# Nanobody interactions with a 3-hydroxyacyl-ACP dehydratase

The target was the 3-hydroxymyristoyl/3-hydroxydecanoyl-(acyl carrier protein) dehydratase of Marinilabiliaceae.

Target sequence: MQWTIEELIPQRPPFVFVDKVMNFSEGSVTTSFEIKQDGTLVFDGFMQEAGLIENIAQSAAALEGCNAKSNNCKVKVGFIGSVKNLEISRSPKVGEILETQVNILTNAMGVNVAEGIVKSSDEIVAKCVLNIFLKED

Starting nanobody, numbered sequentially along the chain: QVQLQESGGGLVQAGGSLRLSCAASGSIFNIFLMGWYRQAPGKLRELVAAIRSDGSTSYADSVKGRFTISRDNAKNTVYLQMNSLKAEDTAVYYCNAFQLGYFSLLYYWGQGTQVTVSS

Modelled complex:
């Protein structure tokens, strides 16, 4: 991938929950993230639920960043209006690598409905749907 | 800005019960997740229980069946009913809350409340 995560999303250390974009298209992105012992929201060797949601949210931001870079446009800012259909099967451990896919299911009137699916070792760990309100700029 | 106020901690005999409360105040729009963590001396902070705005819950294995988390959405208050308390439940209990933001969550911690279980 030709862009670093710092070029794609506004978040900065210590609050970065995506290491890199693996691939993307206009409506989809796949990201990777290694859970480290000293990571934010890693307690007692486990990534917390909020960290998984943050990983999905920042992956959605990265998709917007990729679209902006590819189209030579400004990056839009998105407010998360809701988290729905959240399912978490387990808290992943330090050393696991999260592979997260975000798919835009609907894009209408400045609202993205984004499905996020987090996998580790080809096993779904978490999924949810984000309603994201894009700010025009 | 969100402020979290914890109450209900104290000294209790083994086998007893306590109920912790945590009220969120301030800019409380879009608080998605509230919960309790605990930290005993010399130990790492660990999850105890969490509850989402839709009422769904998560529990640490060590407290399942003994502790119950609940939420009053109108008051943005979370409760932890702790029954059948054991010495190993002795810890500082911290409330936290996660608020929806711009491509991110905002998170807040309380100051902590001591729970001491004596035999």
């Amino acid at each position: 991938m030709q862009w670093t995560i710092e070029e794609l999303i506004p978040q900065r250390p210590p609050f970065v929950f995506v290491d890199k974009v693996m691939n993307f298209s206009e409506g989809s992105v796949t990201t990777s993230f290694e859970i480290k012992q000293d990571g934010t929201l890693v307690f007692d060797g486990f990534m917390q639920e909020a960290g998984l949601i943050e990983n999905i949210a920042q992956s959605a931001a990265a998709l917007e960043g990729c679209n902006a870079k590819s189209n030579n446009c400004k990056v839009k800012v998105g407010f998360i209006g809701s988290v729905k259909n959240l399912e978490i099967s387990r808290s992943p451990k330090v050393g696991e690598i999260l592979e997260t896919q975000v798919n835009i299911l609907t894009n209408a009137m400045g609202v993205n409905v984004a499905e996020g699916i987090v996998k580790s070792s080809d096993e779904i760990v978490a999924k949810c749907v984000l309603n994201i309100f894009l700010k025009e700029d | 800005q969100v402020q979290l106020q914890e109450s209900g901690g104290g000294l209790v005999q083994a086998g007893g019960s306590l109920r912790l409360s945590c009220a969120a105040s301030g800019s409380i729009f879009n608080i998605f997740l509230m919960g309790w963590y605990r930290q005993a001396p010399g130990k790492l902070r660990e999850l105890v229980a969490a509850i989402r705005s839709d009422g769904s819950t998560s529990y640490a294995d060590s407290v399942k069946g003994r502790f119950t988390i609940s939420r009053d959405n109108a008051k943005n208050t979370v409760y932890l009913q702790m029954n059948s308390l054991k010495a190993e439940d002795t810890a500082v209990y911290y409330c936290n809350a996660f608020q929806l933001g711009y491509f991110s969550l905002l998170y807040y911690w309380g100051q902590g409340t001591q729970v001491t279980v004596s035999s």

All structures and binding outcomes described here were predicted by computation, and none was measured in an assay.

## The middle of CDR3

The first variant carried S104→P in the nanobody's CDR3, where the serine had hydrogen-bonded to target E54. The modelled interaction became much weaker, and no reliable complex emerged. Proline lacks the hydroxyl and restricts the backbone, either of which could have unsettled the loop.

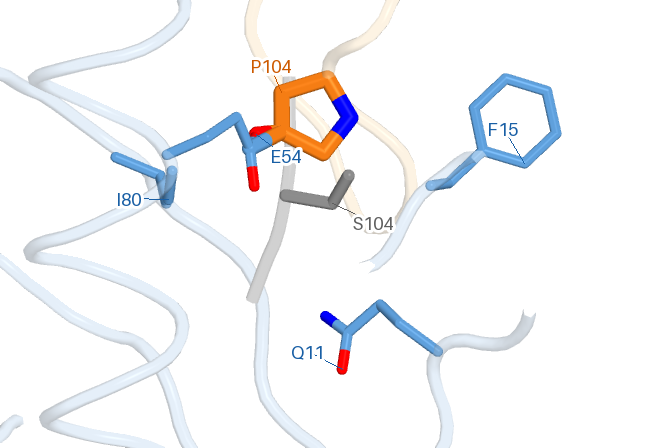
S104→P near target Q11, F15 and E54, with the old side chain gray, the new one orange and target residues blue. Throughout, dashed lines are the polar contacts of just the one model drawn; some don't hold up in repeat predictions, and the text doesn't count them.

Next, R52→L in CDR2 was combined with F103→V. R52 had formed a salt bridge with target E49 and touched L86. F103 had packed against target A60, A61, E64, V77, G78 and I132, with backbone hydrogen bonds to Q11 and G78. The predicted interaction weakened sharply, leaving the nanobody's placement uncertain. Losing the charge pair or underfilling the pocket around the ring could each explain this.

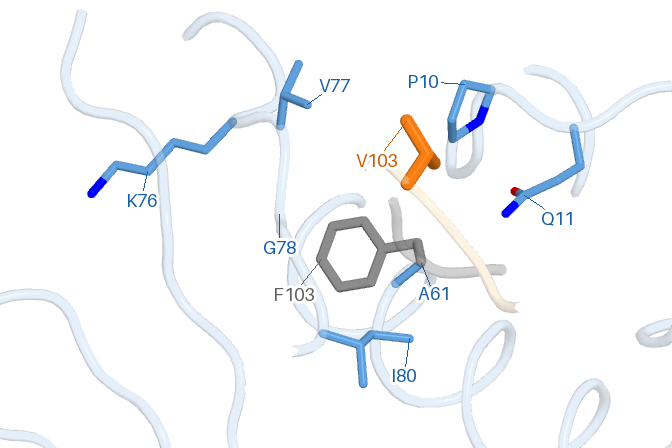
F103→V beside target Q11, A61, V77 and G78.

F103→S and S104→T together altered the same pocket residue and the neighbour that bonded to target E54. This variant was far weaker in the model and had no dependable binding geometry. Serine probably left the largely nonpolar pocket empty, although threonine may also have contributed.

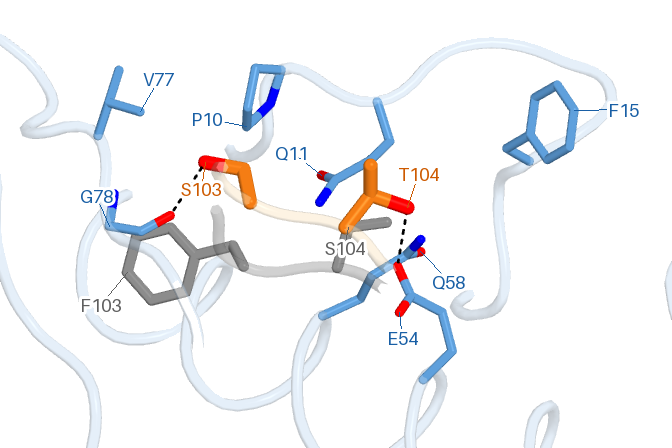
F103→S and S104→T among target Q11, E54, V77 and G78.

F103→W alone enlarged the ring lying between the target's A60–E64 helical segment and V77, G78 and I132. The modelled interaction grew stronger, and this variant became the template, the best design so far and the parent of subsequent variants. Tryptophan kept the earlier contacts, reached target L134 and hydrogen-bonded to the K76 backbone. The indole apparently filled the pocket more completely while supplying a donor that phenylalanine lacks.

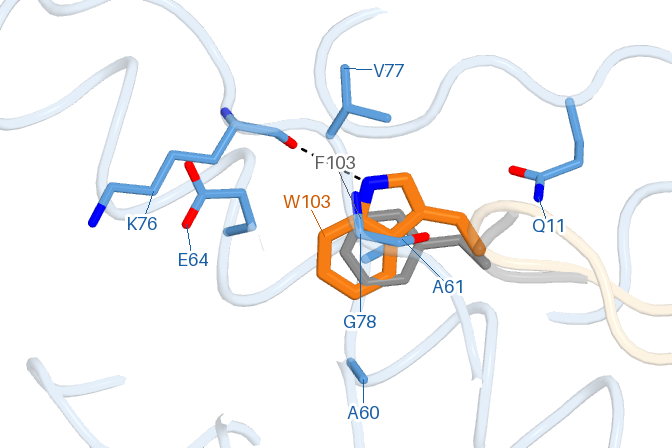
F103→W with target A60, A61, E64, K76 and G78.

## The flanks of CDR3 and the neighbouring loops

L100→K and Y107→F changed both flanks of CDR3. L100 had rested on target I80 and S82, and Y107 on F15 and L41. The computed interaction was much weaker than the template's, with no convincing pose. A charge beside I80 seemed a likelier cause than the missing tyrosine hydroxyl, but the mutations were not separated.

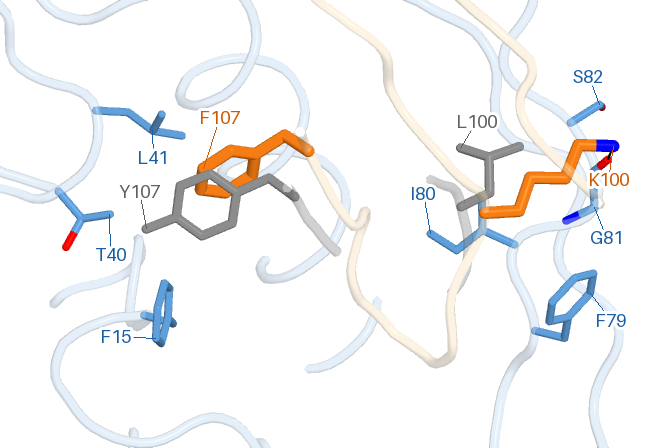
L100→K and Y107→F with target F15, L41, I80 and S82.

F98→I and W103→L replaced two aromatic residues, the first touching target L41 and A50 and the second occupying the pocket. A large loss in the modelled interaction followed, and the complex could not be placed with confidence. Leucine may have been too small for the pocket, though the mutation at 98 could share responsibility.

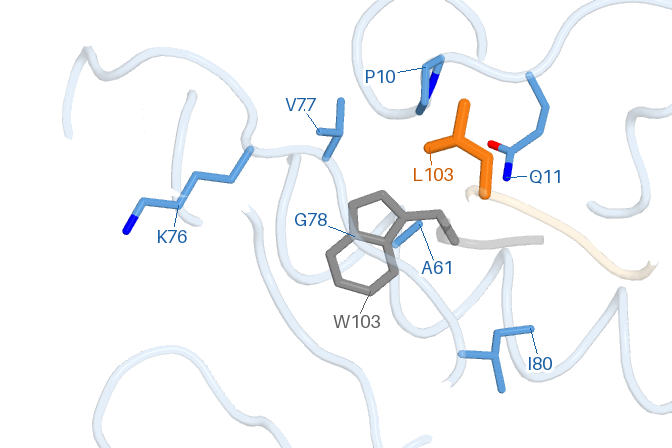
W103→L near target Q11, A61, V77 and G78.

F32→L in CDR1 was paired with S58→N in CDR2. In the template, F32 touched target I53, while S58 had no consistent contact. The predicted interaction strengthened, and both mutations were retained. L32 met target I53 and V83, and N58 only grazed E49. Elsewhere, nanobody R52 gained a hydrogen bond to the target L86 backbone, and S104 gained one to Q11. Leucine may have fitted the aliphatic patch better, but neither mutation could be credited alone.

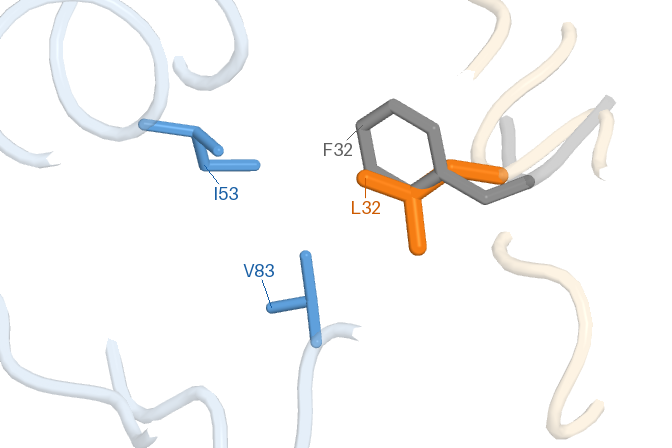
F32→L against target I53 and V83.

F98→H and Y107→P altered residues that had packed against target L41 and A50, and against F15, respectively. The variant interacted more strongly in the model and became the template. Both new residues kept those partners. Nanobody L33 gained contact with target A50 as L105 lost it, and framework R45 reached target F43. Histidine preserved a flat ring and proline may have stiffened the loop, although their separate effects remained unknown.

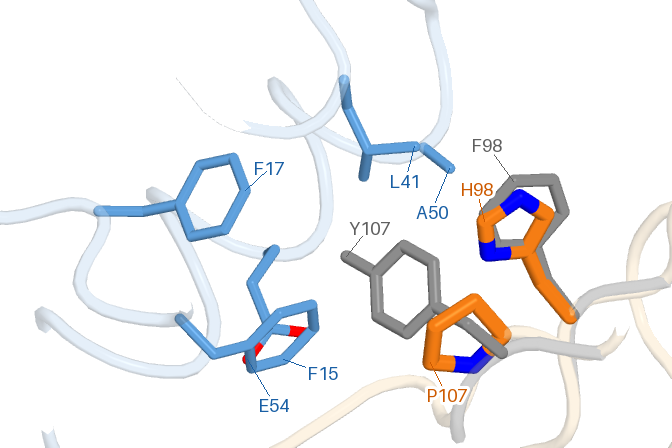
F98→H and Y107→P with target F15, L41 and A50.

## The polar site and the CDR1 edge

S104→L replaced a serine that now hydrogen-bonded to both target Q11 and E54. The modelled interaction weakened greatly, and no trustworthy pose was found. Leucine could make neither side-chain bond and probably crowded a polar site.

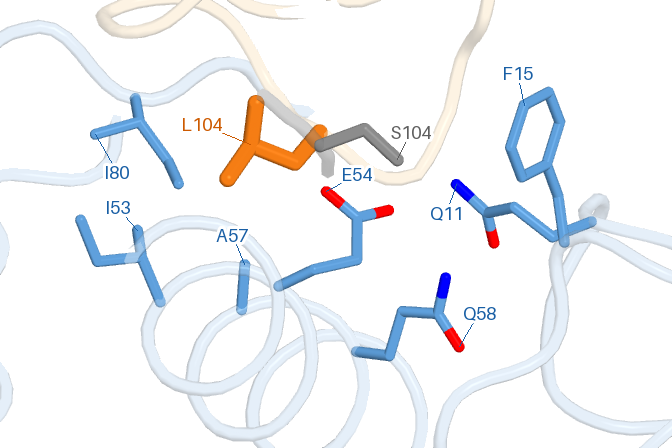
S104→L beside target Q11, E54 and Q58.

S104→Y put a ring-borne hydroxyl in place of the one bridging target Q11 and E54. Again the predicted interaction was far weaker, without a settled binding mode. A hydroxyl evidently was not enough, presumably because the ring was too bulky and carried it past its partners.

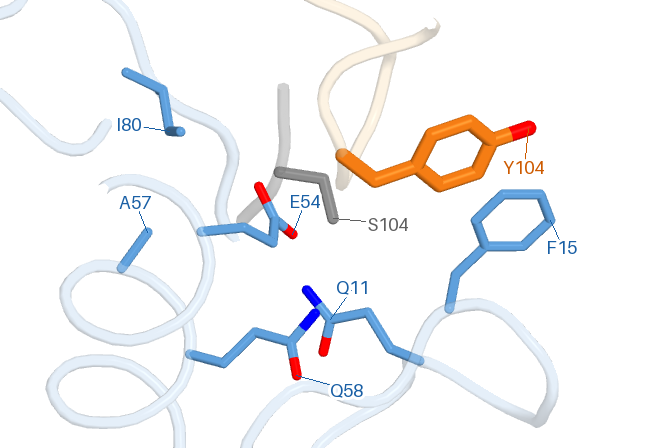
S104→Y near target Q11, F15 and E54.

In CDR1, L33→I changed a side chain lying against target E49 and A50. The modelled interaction stayed about the same, and the template was kept. Isoleucine touched the same two residues, suggesting that this helical surface accepted either branching pattern.

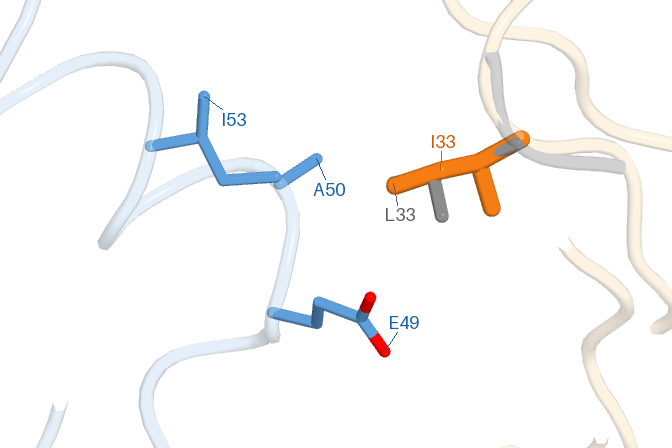
L33→I with target E49, A50 and I53.

## The strand edge and its surroundings

G101→W was combined with S104→F. The glycine had formed a backbone-to-backbone hydrogen bond with target I80, and the serine had bonded to Q11 and E54. The computed interaction fell steeply, with no credible arrangement of the two proteins. Phenylalanine removed the hydroxyl and tryptophan may have obstructed the approach to the strand, so either could have sufficed.

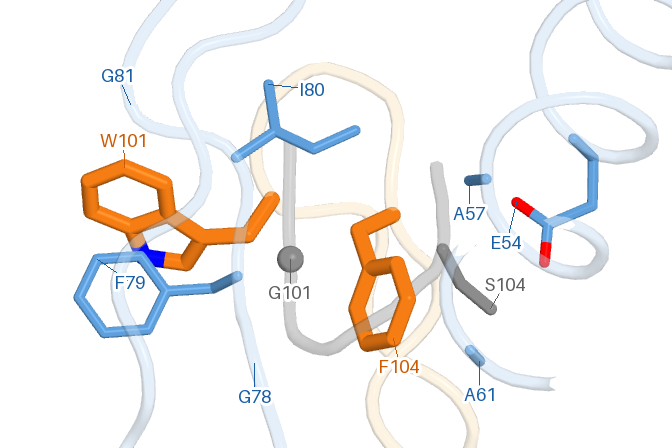
G101→W and S104→F among target E54, G78, F79 and I80.

L100→V and G101→P affected the packing on target I80 and S82 and the adjacent backbone bond to I80. The result was a far weaker modelled interaction and an unresolved pose. Proline lacks an amide hydrogen and suits strand pairing poorly, while valine shortened the neighbouring side chain; both could have disturbed this edge.

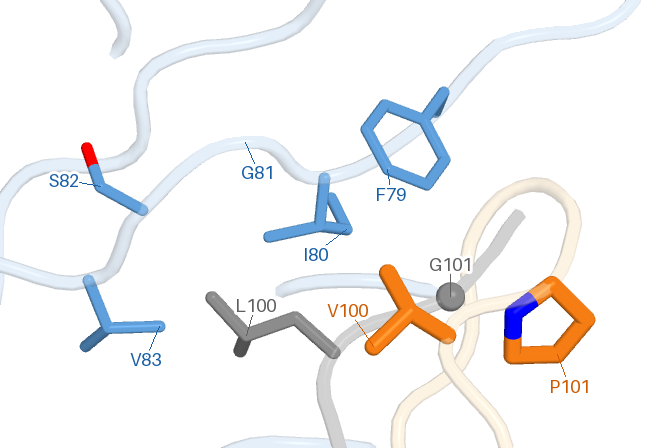
L100→V and G101→P along target F79 to V83.

L100→A and L105→V shortened two leucines. L100 had covered target I80 and S82, whereas L105 had touched I53 and bonded through its backbone to E54. The predicted interaction became much weaker. V105 kept its contacts, but A100 no longer reached S82, and nanobody R52 lost its bond to the target L86 backbone. Reduced packing at 100 was a plausible cause, though it was not isolated.

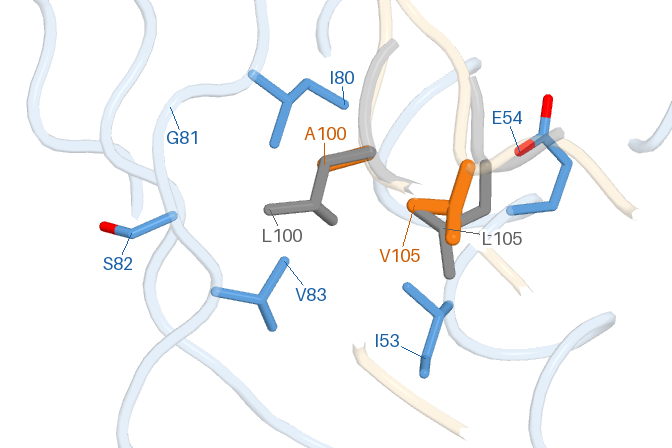
L100→A and L105→V with target I53, E54, I80 and S82.

Another variant joined L33→I, at the contact with target E49 and A50, to L106→I, at a CDR3 position with no persistent target contact. The modelled interaction became stronger, and both mutations entered the template. I33 now touched only A50, I106 still had no steady partner, and nanobody F29 gained contact with target F79. Since L33→I alone had been neutral, the gain probably arose from I106 or the combination, perhaps through loop shape. The direct contacts did not explain it.

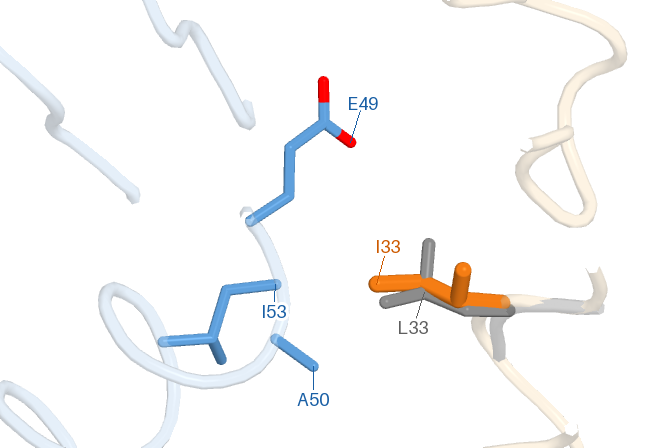
L33→I beside target E49, A50 and I53.

L100→M placed a flexible, unbranched chain where leucine had met target I80 and S82. The interaction weakened markedly in the model. Methionine kept both contacts and nanobody I33 regained target E49, so the contacts gave no explanation. Leucine's particular shape may have mattered, in keeping with the other variants at this position.

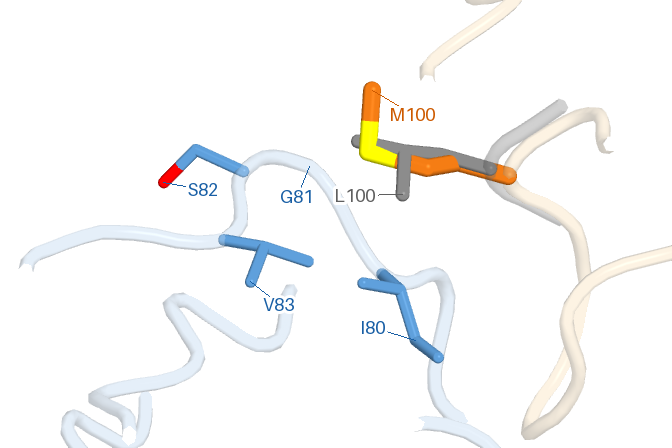
L100→M against target I80, G81 and S82.

S104→T, this time alone, added a methyl group to the residue linking target Q11 and E54. The modelled interaction was weaker, and the template stood. Threonine kept the E54 bond but lost Q11, while nanobody W103 regained a bond to the target K76 backbone. The methyl probably kept the hydroxyl from serving both partners.

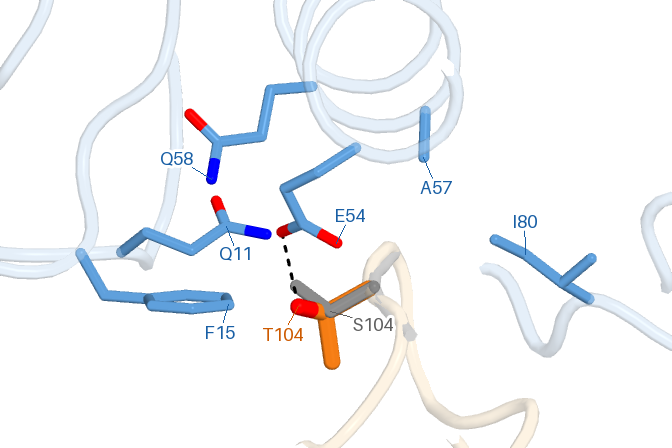
S104→T near target Q11, E54 and Q58.

## The assembled interface

The best design carried F32→L, L33→I, S58→N, F98→H, F103→W, L106→I and Y107→P. Its predicted interaction was much stronger than that of the starting nanobody, and its interface was modelled with confidence.

Final sequence: QVQLQESGGGLVQAGGSLRLSCAASGSIFNILIMGWYRQAPGKLRELVAAIRSDGSTNYADSVKGRFTISRDNAKNTVYLQMNSLKAEDTAVYYCNAHQLGYWSLIPYWGQGTQVTVSS

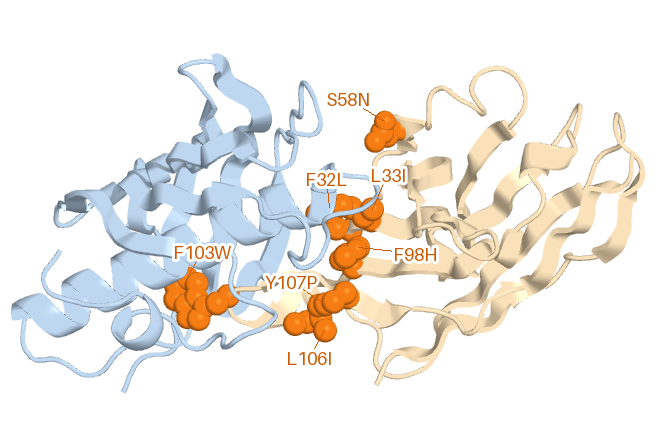
The final complex, with the target pale blue, the nanobody pale orange and side chains that differ from the start as orange spheres.

The predictions favored a binder built around CDR3 positions 100–105. Position 103 called for a large aromatic residue, preferably tryptophan, in the pocket lined by target P10, A60, A61, E64, V77, G78, I132 and L134. Its bond to K76 was absent from the final model, which suggested that packing mattered more. Position 104 favored serine, small enough to bridge target Q11 and E54. L100 and G101 suited the target strand around I80, and L105 covered I53.

Around this core, the favored design kept R52 paired with target E49, aliphatic residues at 32 and 33, and histidine at 98 together with proline at 107. Its Y102 packed on target V77 and F79, and framework Y37, R45 and W109 on F43, though these positions were never varied. The predictions argued most directly against replacing S104 or L100. Smaller residues at 103, bulk or proline at 101, and loss of R52 also appeared best avoided, although that evidence came only from paired mutations.